Engineer: The binder covers a stretch of helices, adjoining loops and a little strand on a bacterial ankyrin repeat domain-containing protein.

The target is: MQNRELPPPIDPAVVREYVLNAHGDLARVEQLIAQEPRLVNAVWDWGGGDWESGLGAAAHTGRKEIARFLLAHGARIDLFAAAMLDQLEIVRATLEAFPSALHVPGPHGIPLLAHAKIGGADSVVAHLEALLSREEQ

The starting nanobody is: QVQLVESGGGLVQAGGSLRLSCAASGSLFGLYNAGWYRQAPGKQRELVAAIGPNLDTKYADSVKGRFTISRDNAKNTVYLQMNSLKPGDTAVYYCNLKGFIYFPLDDYWGQGTQVTVSS

Folding the sequences together gives this model.
């Protein structure tokens, strides 16, 4: 009989600490990931459905070194991190396939354009501003 | 515990410019609403400008078009560019961090920096 034993869930306090520190503390994030590599895609609910991954935290704060570290350790890229990192091809393709994503906010209600701006992502900012201007017309 | 250090105040002639800086300790700066308040002698402290994690800004009517708030999360710093200064802008300017609405973080205040605008 093949029986696959699953480890217990990661302590929620550790998940919260990881996501919190992904907003700005690369050294602590590195330490936590080294101790528990499975944190890399962990997501925390701040309440009211405000779910945030470590990559999401790095994205809206513009922490490129944290975002790249997490991606190198298996974080799943998303639209908001792609926008912050100026990944225009990802952003364009996503919005072509799913145009309503232009208006779906990221963690804490932070809009897609704000992610691009905080990252200095000039290509994505220009693209998003063009799309938003067409909707105003 | 977050510590806030303001700089950039001083004496300036009317029509001049100053740039205030506020450096925050700690790694969570990007989560705060950051702002500048001012207090002239005998007056209550009043909001001058604020900027959120989402980069939305808010300004007092008396400074709109003359002052610009900005932030640099990589440097844990908020700035207030003050142009076309008037004697009525004379006050102690305080840096402030307030928790964003989804994070019950403590509020923090700097010790203040004096801005004096001579006529």
């Amino acid at each position: 009989m093949q029986n696959r034993e699953l480890p217990p869930p990661i302590d929620p306090a550790v998940v919260r600490e990881y996501v919190l520190n992904a907003h700005g503390d690369l050294a602590r994030v590195e330490q936590l990931i080294a101790q528990e590599p499975r944190l890399v895609n962990a997501v925390w609910d701040w309440g009211g459905g405000d779910w945030e991954s470590g990559l999401g935290a790095a994205a809206h704060t513009g922490r490129k070194e944290i975002a790249r570290f997490l991606l190198a350790h298996g974080a799943r890229i998303d639209l908001f991190a792609a926008a912050m990192l100026d990944q225009l091809e990802i952003v364009r393709a996503t919005l072509e396939a799913f145009p309503s994503a232009l208006h779906v906010p990221g963690p804490h209600g932070i809009p897609l354009l704000a992610h691009a701006k905080i990252g200095g992502a000039d290509s994505v900012v220009a693209h998003l501003e063009a799309l938003l201007s067409r909707e105003e017309q | 515990q977050v510590q806030l250090v303001e700089s950039g105040g001083g004496l300036v002639q009317a029509g001049g410019s100053l740039r205030l800086s506020c450096a925050a300790s700690g790694s969570l700066f990007g989560l705060y609403n950051a702002g500048w308040y001012r207090q002239a002698p005998g007056k209550q402290r009043e909001l001058v400008a604020a900027i959120g994690p989402n980069l939305d800004t808010k300004y007092a009517d008396s400074v709109k078009g003359r002052f610009t708030i900005s932030r640099d999360n990589a440097k844990n710093t908020v700035y207030l560019q003050m142009n076309s200064l008037k004697p009525g802008d004379t006050a102690v300017y305080y840096c402030n961090l307030k928790g964003f609405i989804y994070f019950p973080l403590d509020d923090y205040w700097g010790q203040g920096t004096q801005v004096t605008v001579s006529s």

Where do they touch?

Analyst: Every structure and binding effect here is a prediction, and nothing is measured. Numbering runs sequentially along each chain, without an antibody scheme. The binder's CDR1 loop lies against target Leu20, His23, Gly24 and Asp25, CDR2 against Ile110 and Ile118, and CDR3 against Trp46 and His108. Its framework residues Asn73 and Asn76 hydrogen-bond to target Arg63, and Asn73 also to the Thr61 backbone.

Engineer: Substitutions are all in the binder, and each variant is compared with the best so far, the working design. What about Gly30 to Pro in CDR1 with Tyr102 to Phe in CDR3?

Analyst: The pair is predicted to weaken binding. Gly30 originally grazes target Thr61, and Tyr102 grazes Asp50 and His108. The variant has no reliable pose, so neither the stiffer backbone nor the missing hydroxyl can be singled out.

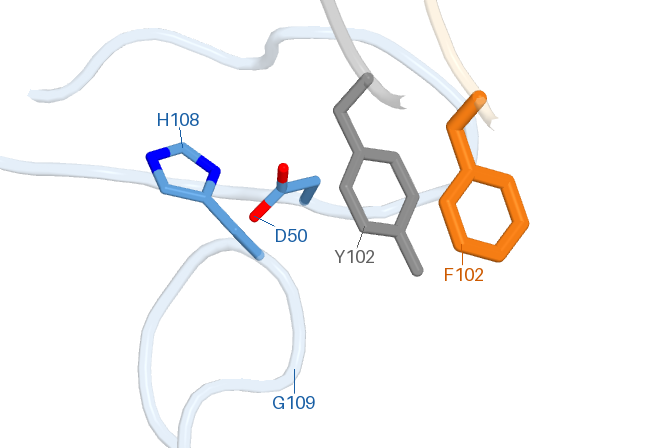
Tyr102 to Phe near target Asp50 and His108, overlaid on the earlier pose, with the old side chain gray, the new orange and target residues blue. In every panel, a dashed line is a polar contact in that particular model; the text counts only contacts that most of the models share.

Engineer: And Leu28 to Val in CDR1, with Phe100 to Ser and Phe103 to Asn in CDR3?

Analyst: This is computed to be unfavorable. The original side chains cover target Leu20, His108 and Trp46. Shrinking all three plausibly removes too much nonpolar surface, though the variant's placement is uncertain.

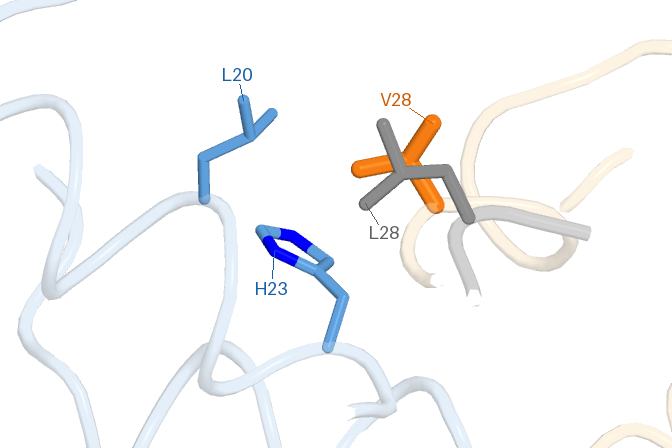
Leu28 to Val near target Leu20 and His23.

Engineer: Suppose Leu28 to Thr and Gly30 to Met come with Leu55 to Gly in CDR2?

Analyst: Binding is predicted to weaken, and no dependable pose emerges. The leucines normally rest on target Leu20 and Ile118, hydrophobic partners that threonine and glycine would probably cover poorly.

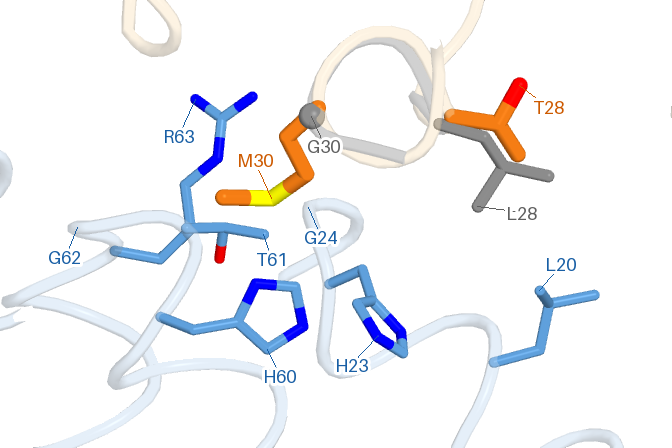
Gly30 to Met and Leu28 to Thr, overlaid on the earlier pose near target Leu20, His23 and Thr61.

Engineer: What about Pro53 to Arg and Leu55 to Phe in CDR2, plus Phe103 to Glu?

Analyst: The combination is computed to be unfavorable. Pro53 sits near target His60 and Ile110, and Phe103 against Trp46 and His108. Charges may suit those surroundings badly, but without a trustworthy pose that is an inference.

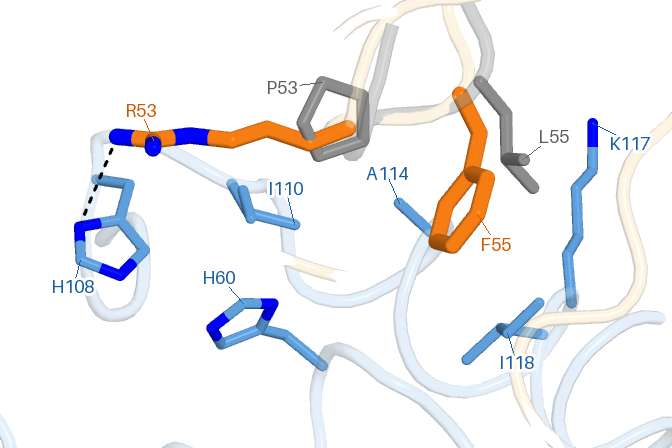
Leu55 to Phe and Pro53 to Arg near target His60, Ile110 and Ile118.

Engineer: How does Leu28 to Tyr fare alone?

Analyst: It is predicted to weaken binding. Leucine fits against Leu20 on a target helix, while the tyrosine variant cannot be placed with confidence. A larger, rigid ring may be the wrong shape there.

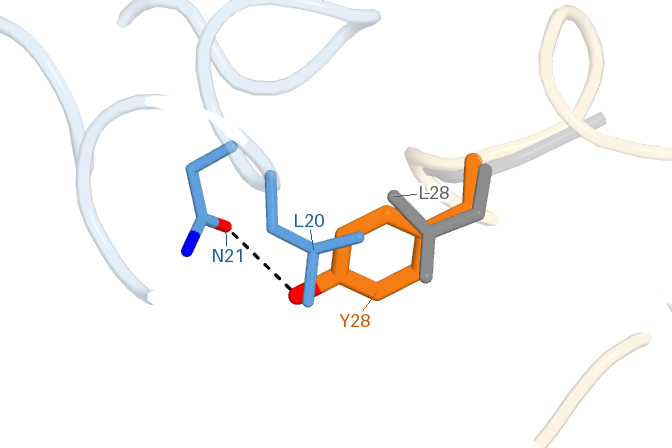
Leu28 to Tyr near target Leu20 and Asn21.

Engineer: And Gly30 to Glu with Phe100 to Thr?

Analyst: Together they are computed to be unfavorable. They add a charge near target Thr61 and remove a ring from His108. The pose is unresolved, and either could be responsible.

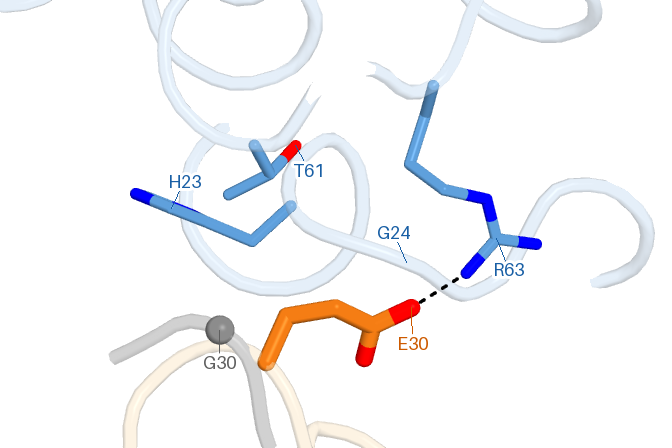
Gly30 to Glu near target His23, Thr61 and Arg63.

Engineer: What does Tyr102 to Pro do by itself?

Analyst: It is predicted to strengthen binding greatly. Where tyrosine only brushes target Asp50 and His108, proline sits against Trp46. Proline rings pair well with aromatic faces, and the restricted backbone may also steady CDR3. This becomes the working design.

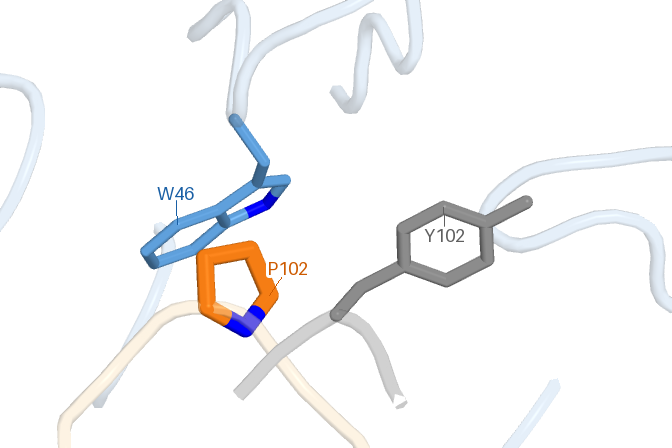
Tyr102 to Pro beside target Trp46, with the old binder overlaid on the new pose.

Engineer: From there, what about Pro53 to Ile with Phe103 to Gly?

Analyst: These are computed to be favorable, and both carry forward. Ile53 presses against target His108 and Ile110, whereas proline only skims Ile110. Gly103 gives up the phenylalanine's contacts with Leu20 and Trp46, and Pro102 leaves Trp46 too. However, binder Ile101 now meets Trp46, and Leu28 reaches His23. Better filling by isoleucine and a rearranged CDR3 could each contribute.

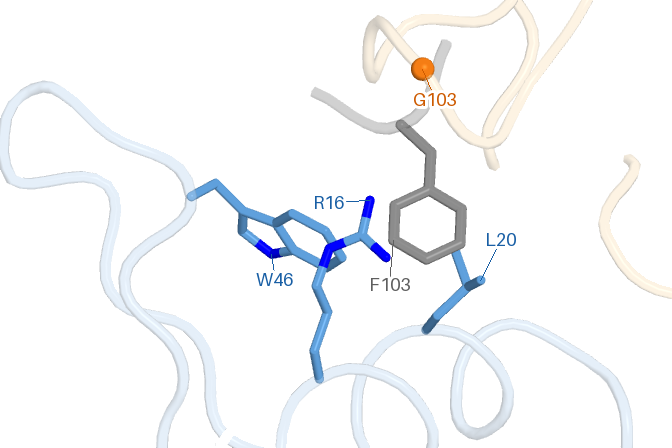
Phe103 to Gly near target Arg16, Leu20 and Trp46.

Engineer: And Leu31 to Ile and Asn33 to Asp in CDR1, with Pro104 to Arg in CDR3?

Analyst: The prediction is much weaker binding, which the contacts do not explain. Position 31 still meets target His23, position 33 has no lasting contact either way, and position 104 still just grazes Leu20.

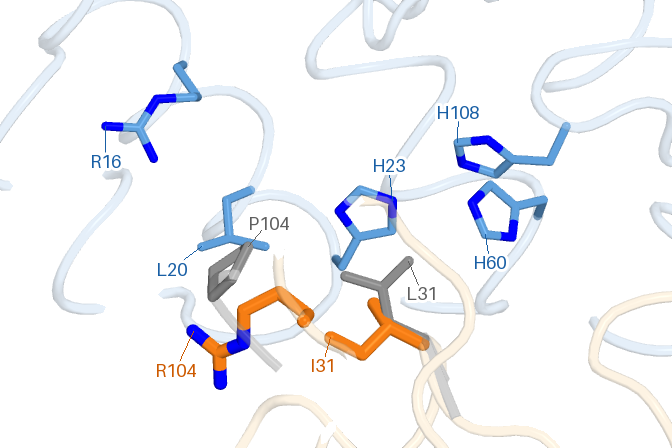
Leu31 to Ile and Pro104 to Arg near target Arg16, Leu20 and His23.

Engineer: What of Phe29 to Asn and Gly30 to Phe in CDR1, plus Leu55 to Met?

Analyst: That set is computed to be strongly unfavorable, with no credible pose. In the working design, Phe29 grazes target Arg63, Gly30 lies near His60, Thr61 and Arg63, and Leu55 rests on Lys117 and Ile118. A ring replacing glycine might crowd the interface, though its effect is not isolated.

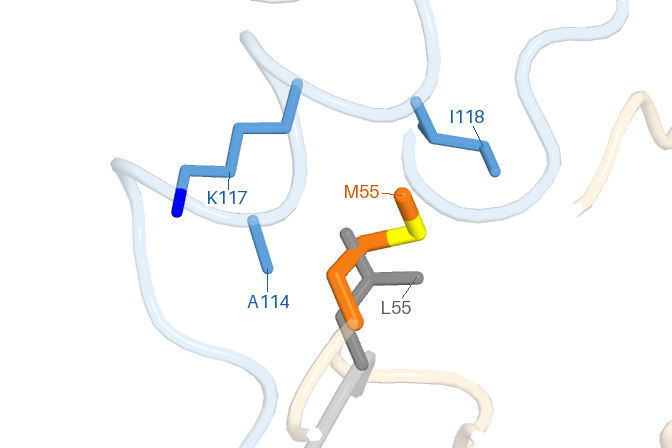
Leu55 to Met near target Ala114, Lys117 and Ile118.

Engineer: How about Leu28 to Asn, Gly30 to Thr and, in CDR3, Ile101 to Trp?

Analyst: Binding is predicted to weaken sharply, and the pose becomes uncertain. Asparagine seems a poor substitute for leucine against target Leu20 and His23, and tryptophan may be too bulky where isoleucine meets Trp46.

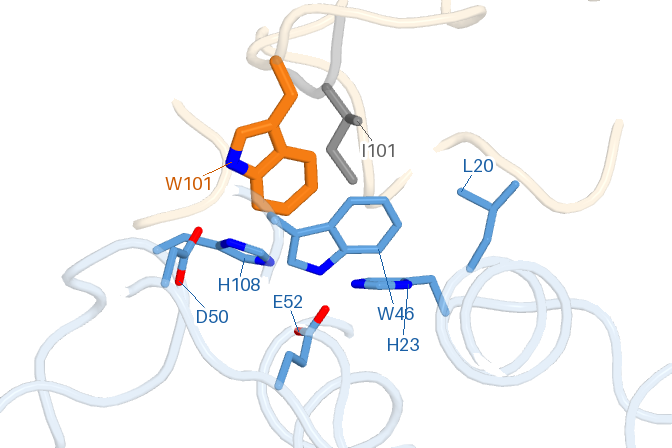
Ile101 to Trp, overlaid on the earlier pose near target His23, Trp46 and His108.

Engineer: And Leu55 to Gln with Phe100 to Tyr?

Analyst: This pair is computed to be highly unfavorable. Tyr100 stays against target His108 and adds a hydrogen bond to its backbone, while Gln55 keeps Ile118 but loses Lys117. A polar amide may suit that helix less than leucine does, and a new hydrogen bond must repay the cost of displacing water.

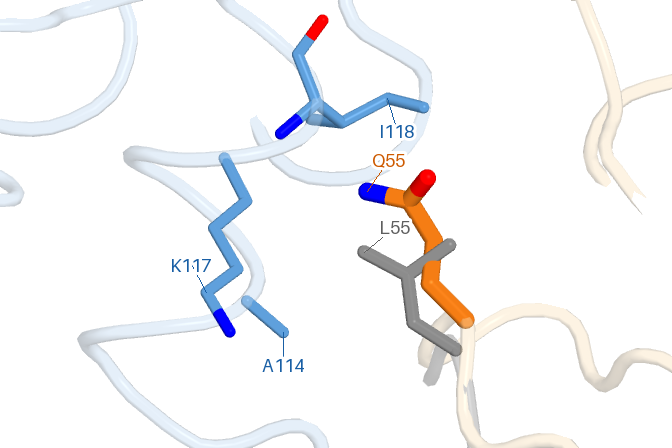
Leu55 to Gln near target Ala114, Lys117 and Ile118.

Engineer: What happens with Ile101 to Leu, Pro104 to Val and Leu105 to Asp, all in CDR3?

Analyst: They are predicted to strengthen binding, and all three join the working design. Leu101 keeps target Trp46 and adds His108, while Val104 settles onto Leu20, which proline only brushes. Binder Pro102 returns to Trp46 and forms a backbone hydrogen bond with Arg16. Position 105 has no stable target contact before or after. The loop appears to fit more closely, but the credit cannot be divided.

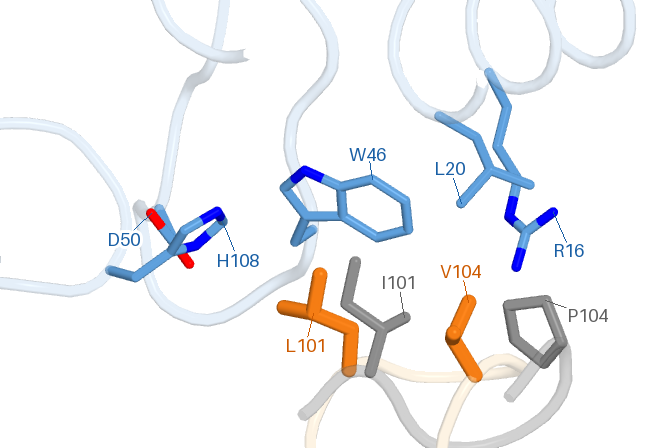
Ile101 to Leu and Pro104 to Val near target Leu20, Trp46 and His108.

Engineer: And Gly30 to Ala with Leu55 to Gly?

Analyst: The computed effect is very unfavorable. Ala30 makes firmer contact with target Thr61, but Gly55 leaves Lys117 and Ile118 behind. Binder Leu28 also loses His23, and Val104 loses Leu20. The added methyl probably cannot make up for so much lost packing.

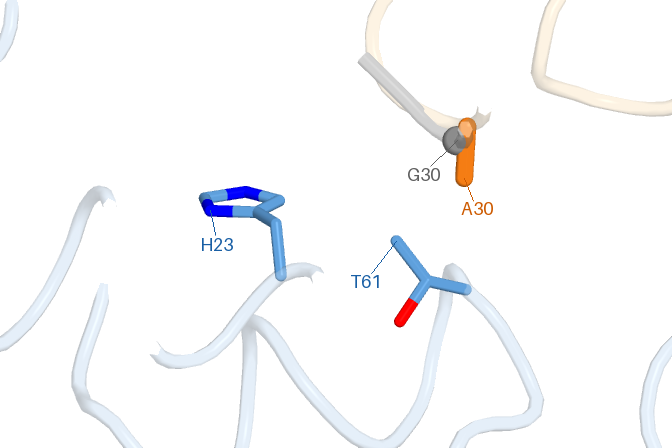
Gly30 to Ala near target His23 and Thr61.

Engineer: What about Asn54 to Tyr alone, in CDR2?

Analyst: It is predicted to weaken binding substantially. Tyrosine keeps the asparagine's contact with target Ile110 and adds Pro111, so the contacts offer no explanation. Asparagine often supports tight turns, which might matter here.

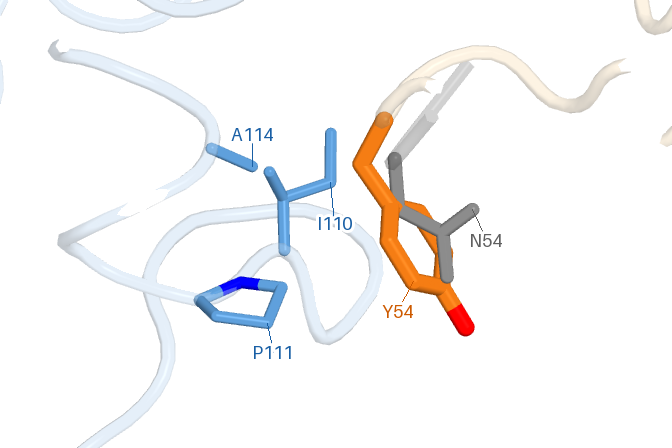
Asn54 to Tyr near target Ile110, Pro111 and Ala114.

Engineer: And Ser27 to His in CDR1 with Leu101 to His?

Analyst: These are computed to be unfavorable. His27 retains target Asp25 but loses Gly24. His101 keeps Trp46 and His108, reaches His23, and hydrogen-bonds to both histidines. Meanwhile, binder Pro102 loses its bond to Arg16, and Val104 slips off Leu20. The new polar contacts may come at the expense of the loop's overall fit.

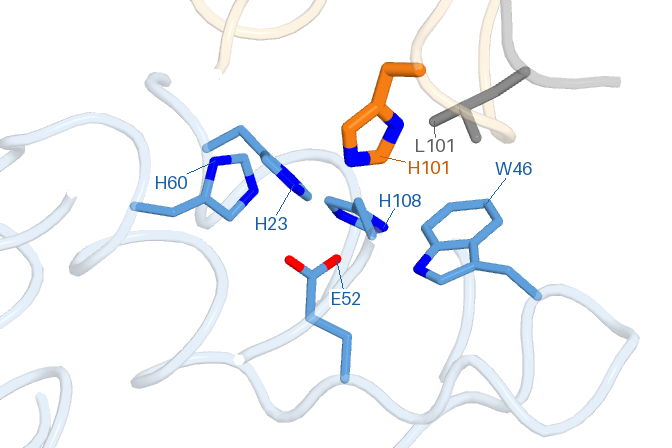
Leu101 to His near target His23, Trp46 and His108, with the old binder overlaid on the new pose.

Engineer: How do Phe100 to Ile and Pro102 to Arg compare?

Analyst: Predicted binding is essentially unchanged, so the working design stays. Ile100 only grazes target His108, and Arg102 only grazes Arg16 and Trp46, without the backbone hydrogen bond. The contacts do not explain why this loosening is tolerated.

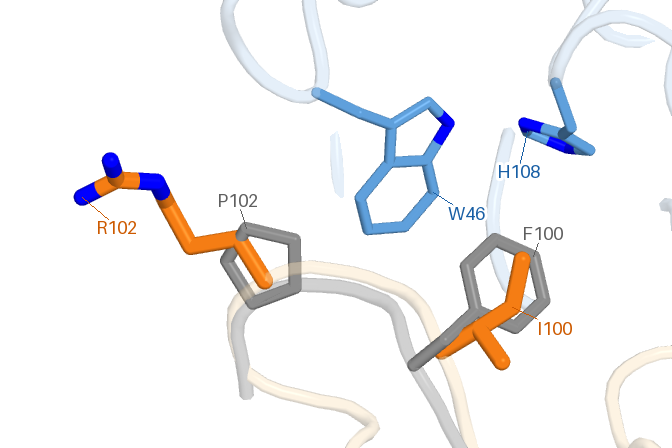
Pro102 to Arg and Phe100 to Ile near target Trp46 and His108.

Engineer: And Ser27 to Lys?

Analyst: It is computed to be about neutral and is not kept. Lysine touches target Asp25 but loses Gly24, and binder Val104 loses Leu20. No salt bridge appears, so the opposite charge nearby seems to offer little.

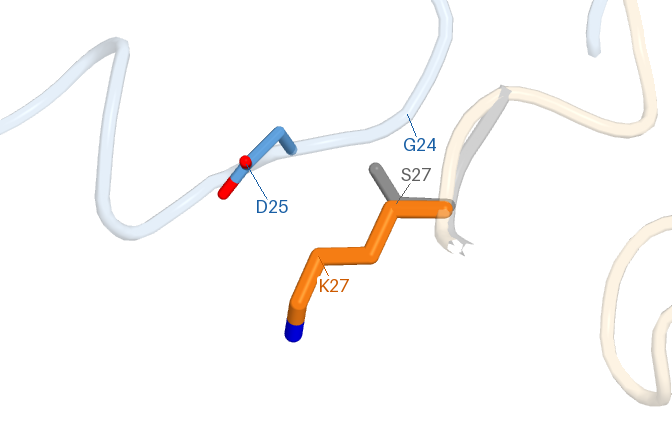
Ser27 to Lys near target Gly24 and Asp25.

Engineer: Which design is best overall?

Analyst: The one combining Pro53 to Ile, Ile101 to Leu, Tyr102 to Pro, Phe103 to Gly, Pro104 to Val and Leu105 to Asp. It is predicted to bind far more strongly than the start, with a confidently modelled interface.

Its sequence is: QVQLVESGGGLVQAGGSLRLSCAASGSLFGLYNAGWYRQAPGKQRELVAAIGINLDTKYADSVKGRFTISRDNAKNTVYLQMNSLKPGDTAVYYCNLKGFLPGVDDDYWGQGTQVTVSS

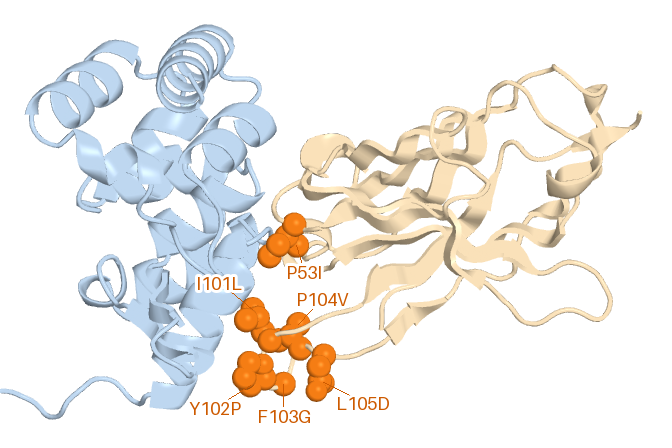
The final complex, with the target pale blue, the binder pale orange and side chains that differ from the start as orange spheres.

Engineer: So what does this target want from a binder?

Analyst: The predictions favor moderately sized nonpolar side chains over target Leu20, His23, Trp46, His108, Ile110 and Ile118. In CDR3, that means Leu101 against Trp46 and His108, Val104 on Leu20, and Pro102 on Trp46, with Phe100 beside His108. Proline in place of Tyr102 is the only gain traced to a single substitution, although the neutral Ile100 and Arg102 pair suggests some latitude.

Elsewhere, they favor binder Leu28 and Leu31 over the Leu20 and His23 helix, Ile53 and a compact Asn54 by Ile110, and Leu55 on Lys117 and Ile118. Framework Asn73 and Asn76 supply polar anchors at Arg63.

They disfavor tyrosine at binder positions 28 and 54. Every variant replacing Gly30 or Leu55 also fares worse, though always alongside other substitutions, so keeping both is the cautious choice. Avoid trading nonpolar fit for extra hydrogen bonds, since added contacts alone do not ensure stronger predicted binding.